# Fitting an antibody to an acetyltransferase surface

The site considered here, on an NH2-acetyltransferase from the Terrabacteria group, poses a mixed chemical problem. Nonpolar side chains, charged groups and glycine-rich loops lie close together, and a binder must compensate for the water it displaces from any polar group it covers.

Our binder is an antibody Fv. All structures and outcomes below come from computation, and none has been measured.

Target sequence: MTQDAQVINNEAKNRYEIRLNGQVVGRADYQLEGDTLIFTHTEVEEGHEGQGLGSELVGVALDDARTQGLQVVPACPFVAAFIREHPEYADLVPQEGEGGF

Starting Fv: VH: QVQLVESGGGVVRPGRSLRLSCAASGFTFRYYWMNWVRQAPGKGLEWVAYIEAGGGEKYYRDSVKGRFTISRDDSKNTLYLQMNSLRTEDTAVYYCAREGFAVEGEDGPIEGKTVWGLGTTVTVSS VL: DIVMTQSPLSLSVTPGEPASISCRSSQSVQDFDGLSLLDWYLQKPGHSPQLLIYLASDRASGVPDRFSGSGSGTEYTLKISRVEAEDVGVYYCMQTIHDRYTFGQGTKLEIK

A model of the two together, with the target as the first chain:
Amino acid sequence: MTQDAQVINNEAKNRYEIRLNGQVVGRADYQLEGDTLIFTHTEVEEGHEGQGLGSELVGVALDDARTQGLQVVPACPFVAAFIREHPEYADLVPQEGEGGF
Amino acid sequence: QVQLVESGGGVVRPGRSLRLSCAASGFTFRYYWMNWVRQAPGKGLEWVAYIEAGGGEKYYRDSVKGRFTISRDDSKNTLYLQMNSLRTEDTAVYYCAREGFAVEGEDGPIEGKTVWGLGTTVTVSS
Amino acid sequence: DIVMTQSPLSLSVTPGEPASISCRSSQSVQDFDGLSLLDWYLQKPGHSPQLLIYLASDRASGVPDRFSGSGSGTEYTLKISRVEAEDVGVYYCMQTIHDRYTFGQGTKLEIK
């Protein structure tokens, strides 16, 4: 049973936030470089684990990145693992030969 | 070719400082979390520190916290480890390591491999 | 810090026979969505470590399919279905779940 979770892009802080009852309970930090969104850090606050909040946060963020025509670099292990589990987002990741991407 | 080349190791007395460098090539350095890992002679691997992409977050093992500083210069594709107040227990080969990940792409797996350098030796003895 | 305990610490295997290495953590290495942030590395004599398995069960590029990983929670296993001479070295598990990464003590594999 999911409470009213809301994901927003807090552009002032360069992060997506997932909020429950108006309180930030998770975040995905990014750097925007040209048309590339680099996710550098993801966390969900203690006490909110196991509720799928991290997946909802990243899923909305990647959907938003697609809508904006951005490429995504999953520098954060959670975002990389999420894309592994949801290969429909793999097309957002740039190709850079053997060195990754 | 993806490469990581460490330098700056040497023999020093306890209490002195060393600065290790890791020159990266063959990949977009700023996209990756970077690690230092060490291995004392005849011992196992021991993680030392990592720094996230963008340089905002840095994390250290307890035994080096306050003495070692990890940093990166993305314009020079270089990772650093400043080691102050060195102890004999810090004697080790120090490896630079790129944190890896893998995702599935249209043409098969897209993989940012974990990559390790060859190491640089730090010896702290009196 | 999460303590990673490997068993056995040493094993001697006849070529062609299977090998199994376990890794136990002092607390769960699964993230907030249940993904196991557990890697396996091989360090061959005289070389830097190389990644074998990530996310507990996914083989790294170029790793033969005789290597497999499994597990959940605090219990993880690396299996080699048929050991070859090139598999000699020290195997490490490593967790990357939290701020501070830790390795197991290592398991030395030798050919008999």
């Amino acid at each position: 049973m999911t409470q009213d979770a809301q994901v927003i892009n807090n552009e002032a802080k360069n992060r997506y936030e997932i909020r429950l009852n108006g309180q930030v309970v998770g975040r995905a930090d990014y750097q925007l470089e040209g048309d590339t969104l680099i996710f550098t850090h993801t966390e969900v606050e203690e006490g909110h684990e196991g509720q799928g909040l991290g997946s909802e946060l990243v899923g909305v963020a990647l959907d938003d990145a697609r809508t904006q025509g951005l490429q995504v670099v999953p520098a954060c292990p959670f975002v990389a693992a999420f894309i592994r589990e949801h290969p429909e987002y793999a097309d957002l990741v740039p190709q850079e030969g053997e060195g990754g991407f | 070719q993806v490469q990581l080349v460490e330098s700056g190791g040497g023999v020093v007395r306890p209490g002195r400082s060393l600065r290790l460098s890791c020159a990266a090539s063959g990949f977009t350095f700023r996209y990756y979390w970077m690690n230092w890992v060490r291995q004392a002679p005849g011992k196992g691997l021991e993680w030392v520190a990592y720094i996230e992409a963008g340089g905002g977050e840095k994390y250290y093992r307890d035994s080096v916290k306050g003495r070692f500083t990890i940093s990166r210069d993305d314009s020079k594709n270089t990772l650093y480890l400043q080691m102050n107040s060195l102890r004999t227990e810090d004697t080790a080969v120090y490896y630079c390591a790129r944190e890896g990940f893998a995702v599935e792409g249209e043409d098969g797996p897209i993989e940012g491999k974990t990559v390790w350098g060859l190491g640089t030796t730090v010896t702290v003895s009196s | 810090d999460i303590v990673m305990t490997q068993s056995p610490l040493s094993l001697s295997v006849t070529p062609g026979e299977p090998a199994s290495i376990s890794c136990r953590s002092s607390q769960s290495v699964q993230d907030f969505d249940g993904l196991s942030l557990l890697d396996w590395y091989l360090q061959k004599p005289g070389h830097s470590p190389q990644l074998l398995i990530y996310l507990a069960s996914d083989r790294a590029s170029g790793v033969p399919d005789r290597f497999s990983g499994s597990g959940s929670g605090t219990e993880y296993t690396l299996k080699i279905s048929r050991v070859e001479a090139e598999d000699v070295g020290v195997y490490y598990c490593m967790q990357t779940i939290h701020d501070r990464y830790t390795f197991g003590q290592g398991t030395k594999l030798e050919i008999k």

Antibody residues carry H: for the heavy chain or L: for the light chain and are numbered sequentially along each; target residues have no prefix. Each design is compared with its parent, the best design up to that point.

## 1. L:D58V

The predicted effect of L:D58V on binding is negligible, so the parent stays. In CDR-L2, L:Asp58 forms a salt bridge with target Arg84, whereas valine packs against that residue. Elsewhere, H:Ile110 loses contact with target Phe101. The salt bridge appears dispensable, perhaps because packing offsets its loss.

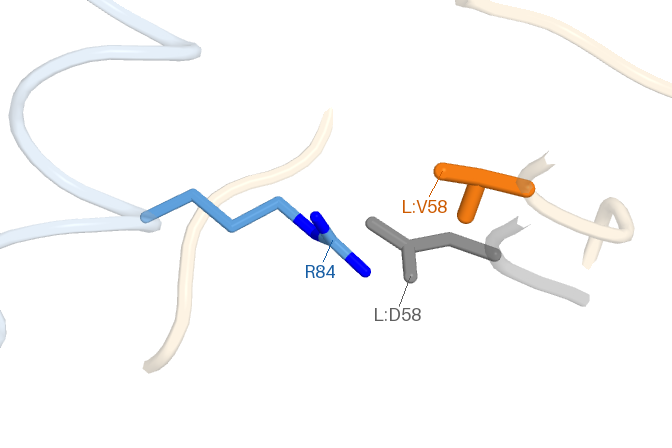
L:D58V beside target Arg84, with the old side chain in gray, the new one in orange and the target in blue. These views use one predicted model apiece and draw its polar contacts as dashes; the text counts only contacts that most of the models share.

## 2. H:T28Y

Predicted binding by the H:T28Y variant trails that of the parent, and the mutation is dropped. H:Thr28, in CDR-H1, only grazes target Glu96. The tyrosine variant cannot be placed reliably, so crowding by the larger ring is only a possible explanation.

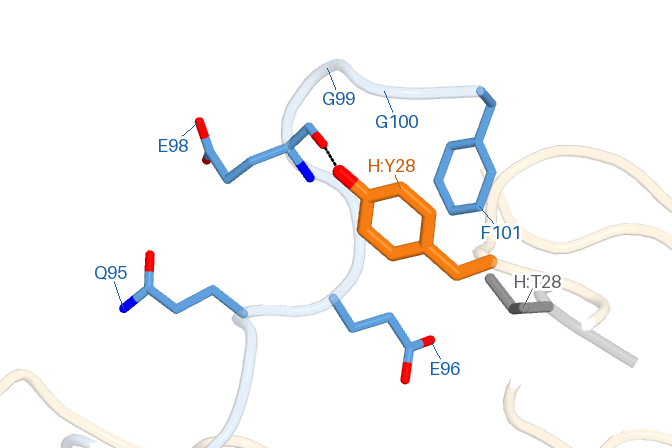
H:T28Y near target Gln95, Glu96 and Glu98 through Phe101.

## 3. H:F27L

H:F27L is expected to leave complex formation essentially unaffected and is not kept. The ring of H:Phe27 in CDR-H1 rests against target Gly99, while leucine finds no lasting partner. That contact apparently contributes little.

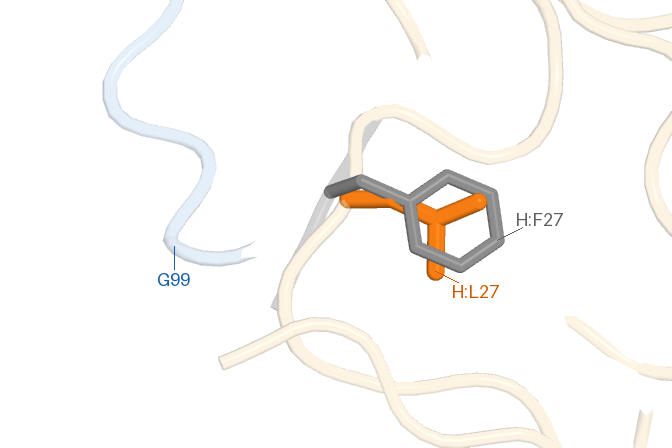
H:F27L with target Gly99.

## 4. L:D58R

Judged against the parent, L:D58R confers diminished predicted binding and is discarded. It replaces the salt-bridge partner of target Arg84 with another positive charge, and no dependable binding geometry emerges. Since uncharged valine is tolerated here, repulsion or added bulk is a likelier cause than loss of the bridge.

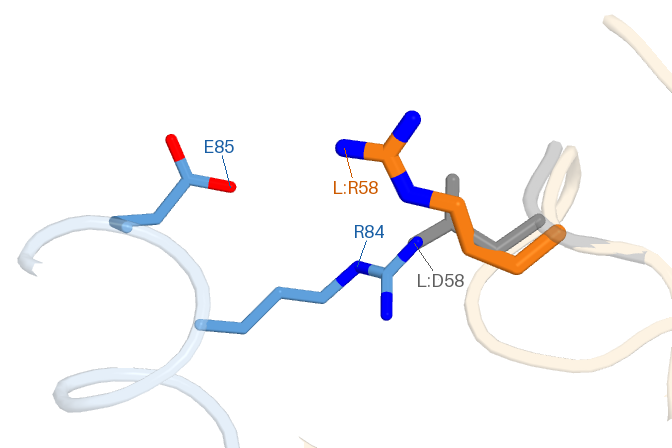
L:D58R with target Arg84 and Glu85.

## 5. H:Y31L and H:V103W

With H:Y31L and H:V103W in place, modelled binding is weaker than for the parent, so neither is kept. H:Tyr31 in CDR-H1 lies against target Ile38, Val73 and Phe101, and H:Val103 in CDR-H3 meets Ala80, Ile83 and Val93. The variant's placement is uncertain. Leucine may underfill one hydrophobic patch or tryptophan may overfill the other, but this design cannot separate the effects.

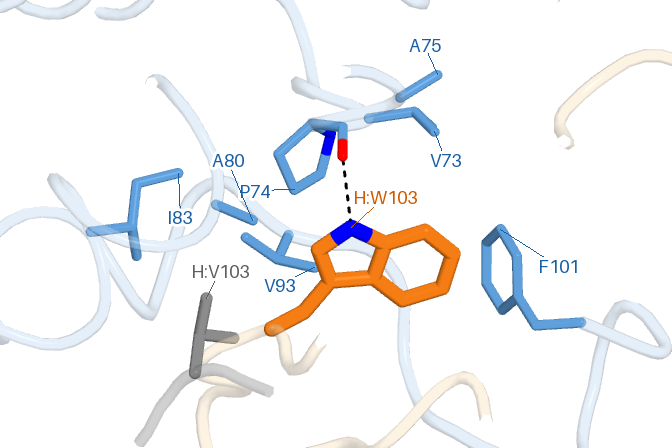
H:V103W among target residues including Ala80, Ile83 and Val93.

## 6. H:Y32F and L:D33Y

The pairing of H:Y32F and L:D33Y is predicted to be strongly unfavorable, and the parent stands. H:Tyr32 in CDR-H1 hydrogen-bonds to the backbone of target Gly99 and contacts target Phe101. L:Asp33 in CDR-L1 hydrogen-bonds to the backbone and side chain of Ser55 while touching Phe78. The variant's contacts are unresolved, but losing either the hydroxyl or the carboxylate could be costly.

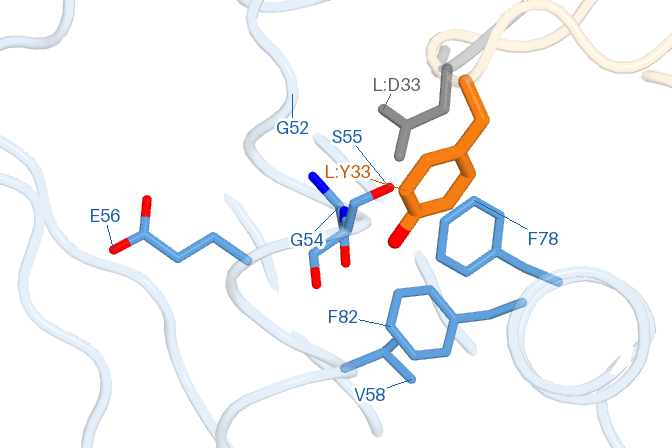
L:D33Y laid onto the parent's pose, near target Gly54, Ser55 and Phe78.

## 7. L:F32L and L:D33Y

Computed binding by the variant carrying L:F32L and L:D33Y falls far behind that of the parent, and both are dropped. L:Phe32 in CDR-L1 nestles among target Glu43, Val44, Glu49, Gly54 and Phe78, its backbone hydrogen-bonded to that of Gly50. Leucine may fill this space poorly, and tyrosine may disrupt the bonds to Ser55, though no reliable structure confirms either. L:D33Y also appears in design 6, which makes it a suspect without isolating it.

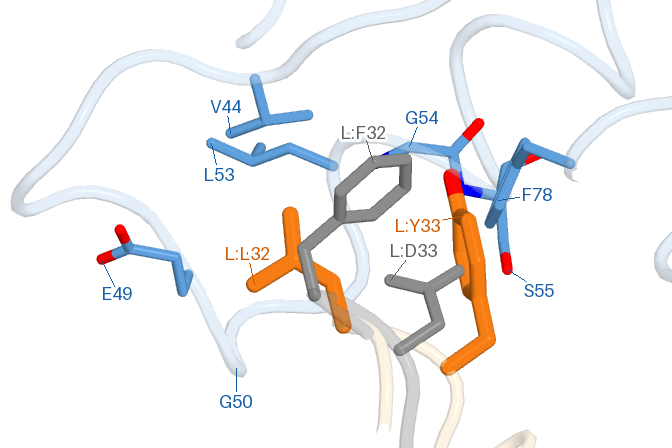
L:F32L and L:D33Y laid onto the parent's pose, near target Val44, Gly50, Ser55 and Phe78.

## 8. L:L55F

L:L55F is predicted to favor complex formation, and this design becomes the parent. L:Leu55 in CDR-L2 only brushes target Ala81 and Arg84, whereas phenylalanine settles against Ala81. A small alanine leaves room on a helix surface, and the broad ring plausibly fills it.

Elsewhere, L:Phe32 gains packing with Thr42, L:Asp58 gains packing with Arg84, and H:Thr28 forms a backbone hydrogen bond to Glu96. H:Trp33 gives up its Thr40 hydrogen bond and Pro77 contact, and H:Arg30 stops packing against target Glu33.

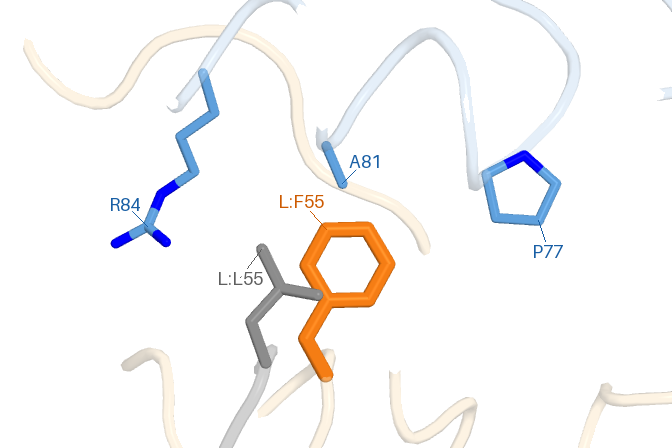
L:L55F with target Pro77, Ala81 and Arg84.

## 9. H:F27Y

Judged against the parent, H:F27Y confers no appreciable change in predicted binding and is not adopted. H:Phe27 now only skims target Glu96, and tyrosine makes no persistent contact. The recently gained H:Thr28 bond and L:Asp58 packing also disappear, suggesting that neither matters much.

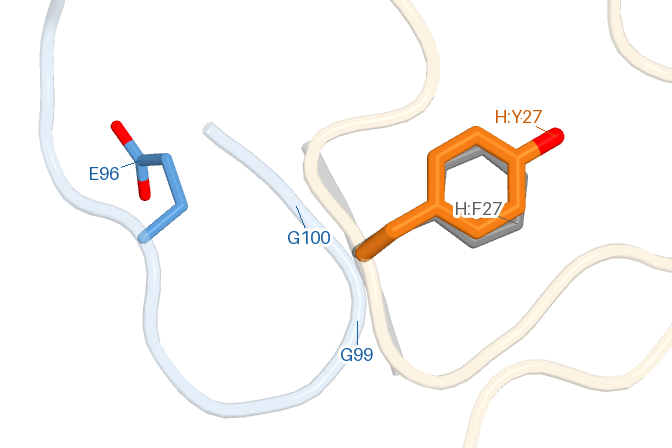
H:F27Y near target Glu96, Gly99 and Gly100.

## 10. H:Y31K

With H:Y31K in place, predicted binding is far weaker than for the parent, which is retained. H:Tyr31 here covers target Thr36, Val73 and Pro94, while the lysine variant has no trustworthy pose. A flexible, charged side chain is probably a poor substitute for a ring on this largely nonpolar patch.

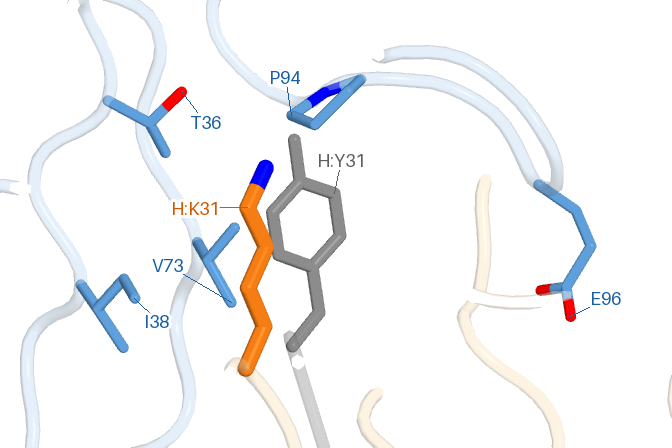
H:Y31K with target Thr36, Ile38, Val73, Pro94 and Glu96.

## 11. H:A102P

The computed effect of H:A102P on binding is favorable, and it joins L:L55F in the parent. H:Ala102 in CDR-H3 has no stable contact, and proline scarcely reaches target Ala80, so direct packing explains little. Proline restricts the backbone and may help shape the loop.

Elsewhere, hydrogen bonds to the target backbone appear, from H:Tyr32 to Gly99 and from H:Trp33 to Thr40 and Ala75. The H:Thr28 bond is lost, along with some packing against Pro74 and Ala75.

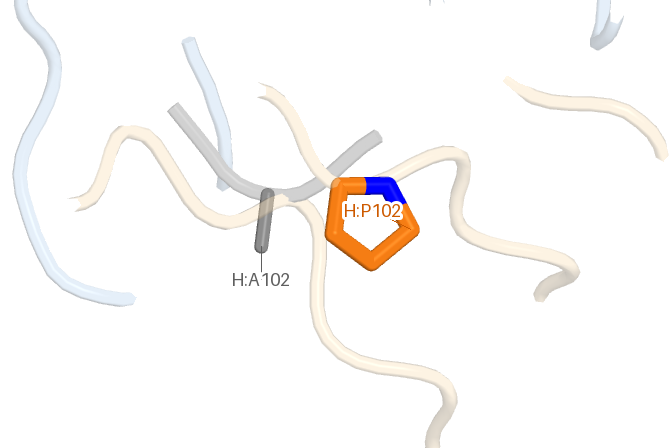
H:A102P with the old binder laid onto the new pose and no target residue close enough to draw.

## 12. H:Y31I and H:W33E

Modelled binding by the variant with H:Y31I and H:W33E lags far behind that of the parent, so both are set aside. In the parent, H:Tyr31 contacts target Ile38, Val73 and Phe101. Its CDR-H1 neighbor H:Trp33 lies on Cys76 and Pro77 and bonds to the Thr40 and Ala75 backbones. The variant's geometry is uncertain; removing either ring, or placing a charge by nonpolar surface, could be responsible.

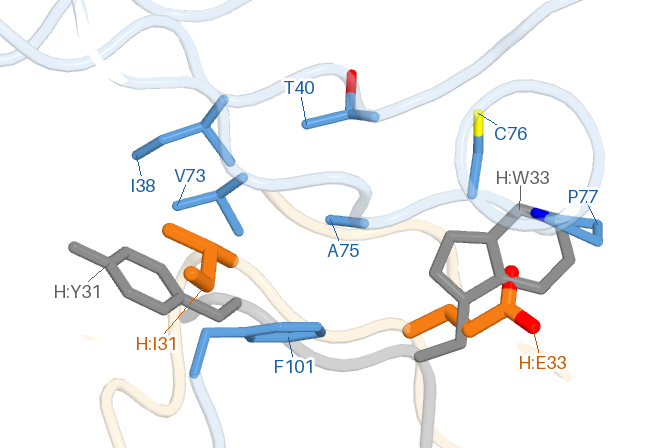
H:Y31I and H:W33E laid onto the parent's pose, near target Ile38, Thr40, Val73 and Pro77.

## 13. H:W33Q and L:D33E

Together, H:W33Q and L:D33E are predicted to favor complex formation greatly, and both enter the parent. H:Gln33 keeps none of the tryptophan's steady contacts. On the light chain, however, L:Glu33 preserves aspartate's Ser55 hydrogen bond and Phe78 contact, packs against Gly52 and Gly54, and bonds to the backbones of Leu53, Gly54 and Ser55.

These residues begin a helix, where free backbone NH groups typically welcome a carboxylate. Glutamate's extra methylene plausibly supplies the reach, although neither mutation is tested alone. Packing also grows at Thr36, Pro77 and Ala90, while H:Glu52 loses its bond to His41 and H:Val103 its contact with Pro74.

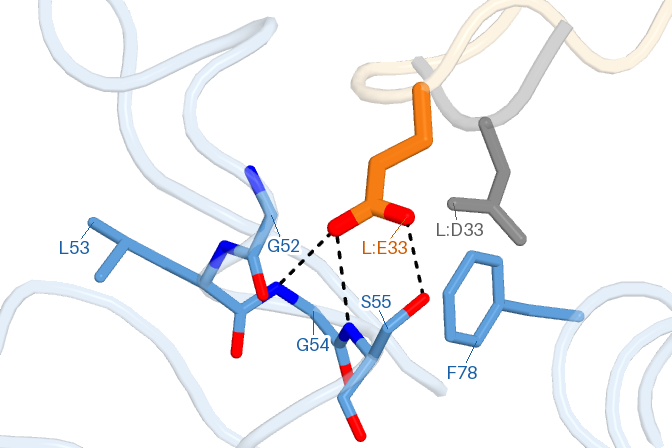
L:D33E with target Gly52, Leu53, Gly54, Ser55 and Phe78.

## 14. H:Y31L and L:F55L

Judged against the parent, H:Y31L with L:F55L confers greatly diminished predicted binding, and neither is kept. H:Leu31 retains target Ile38 and Val73 but loses the tyrosine's contacts with Thr36 and Pro94. L:Phe55 covers Pro77 and Ala81, whereas leucine just grazes Ala81. The pose shifts, and further losses include the salt bridge from H:Arg30 to target Glu33. Both smaller side chains probably leave surface uncovered.

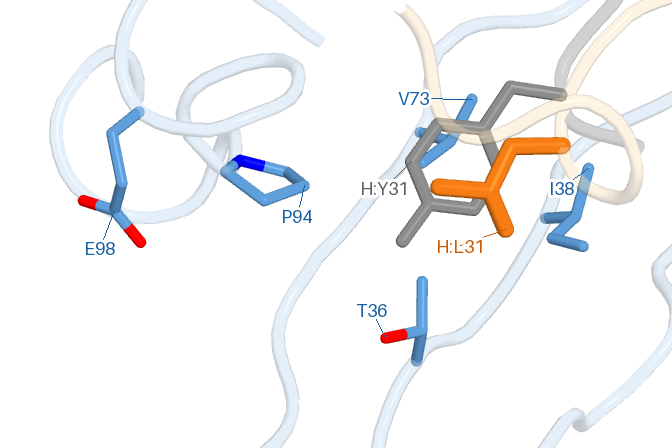
H:Y31L with target Thr36, Ile38, Val73, Pro94 and Glu98.

## 15. H:Y31L and L:F55T

With H:Y31L and L:F55T in place, computed binding is far weaker than for the parent, which stays. The antibody moves to a different surface. H:Leu31 leaves the Val73 patch to meet Val60 and Asp64, with a backbone bond to Asn9, and L:Thr55 hovers by Ala12, away from Pro77 and Ala81. L:Glu33 loses contacts with Gly52 through Gly54. The new contacts probably reflect a lost fit at the original site.

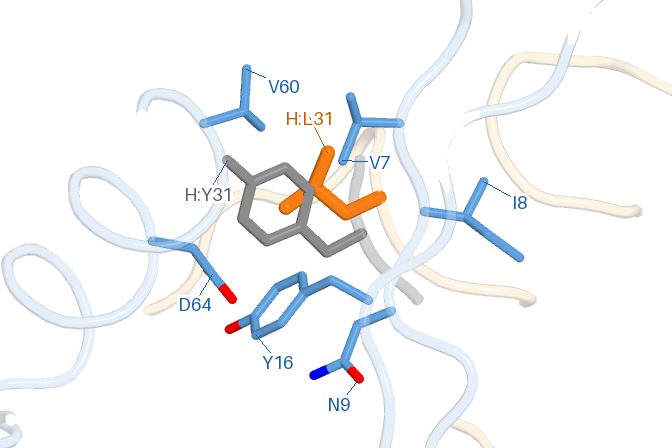
H:Y31L with the old binder laid onto the new pose, near target Asn9, Val60 and Asp64.

## 16. H:E106P

The predicted effect of H:E106P on binding is neutral, and it is not carried forward. Proline in CDR-H3 rests against target Asp91, which glutamate hardly reaches. H:Val103 regains Pro74, but H:Ile110 loses Ala90, so these small changes may cancel.

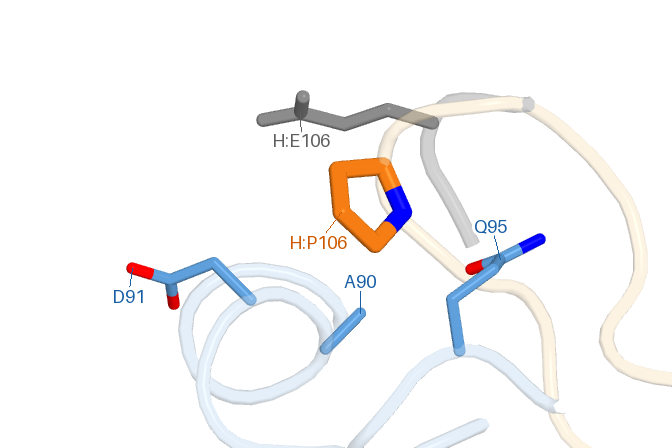
H:E106P with target Ala90, Asp91 and Gln95.

## The resulting antibody

The best overall is design 13, which carries L:L55F, H:A102P, H:W33Q and L:D33E. Its interface is modelled with confidence, and its predicted binding is far better than that of the start.

Final Fv: VH: QVQLVESGGGVVRPGRSLRLSCAASGFTFRYYQMNWVRQAPGKGLEWVAYIEAGGGEKYYRDSVKGRFTISRDDSKNTLYLQMNSLRTEDTAVYYCAREGFPVEGEDGPIEGKTVWGLGTTVTVSS VL: DIVMTQSPLSLSVTPGEPASISCRSSQSVQDFEGLSLLDWYLQKPGHSPQLLIYFASDRASGVPDRFSGSGSGTEYTLKISRVEAEDVGVYYCMQTIHDRYTFGQGTKLEIK

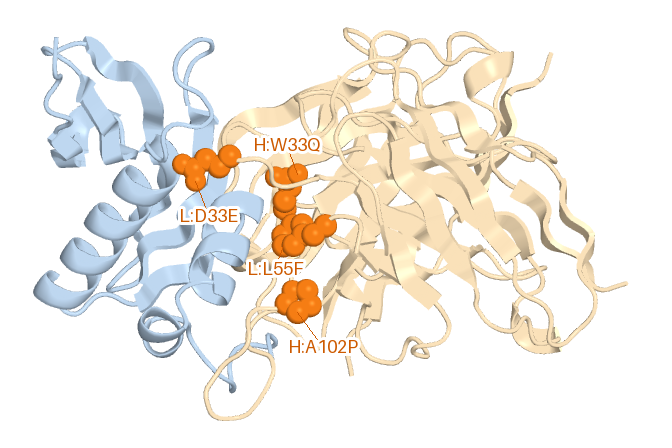
The final complex, with the target in pale blue, the binder in pale orange and side chains that differ from the start as orange spheres.

## What this target wants from a binder

The predictions favor aromatic rings on its largely nonpolar patches: H:Tyr31 over Thr36, Ile38, Val73 and Pro94, and L:Phe55 over Pro77 and Ala81. Single mutations support both, as well as H:Pro102, which probably acts through loop shape. They also favor L:Glu33 reaching the helix start at Leu53 through Ser55, a preference seen only together with H:Gln33.

L:Phe32 near Val44 and Phe78, and H:Val103 against Ala80 and Ile83, supply further packing that seems worth preserving, though neither is tested alone. H:Phe27, H:Glu106 and L:Asp58 tolerate some substitution without predicted gain.

The predictions argue against lysine in place of H:Tyr31, arginine opposite target Arg84 and tyrosine in place of H:Thr28. On the evidence of paired mutations only, they also discourage aliphatic replacements for H:Tyr31 and a tyrosine where L:Glu33 now sits.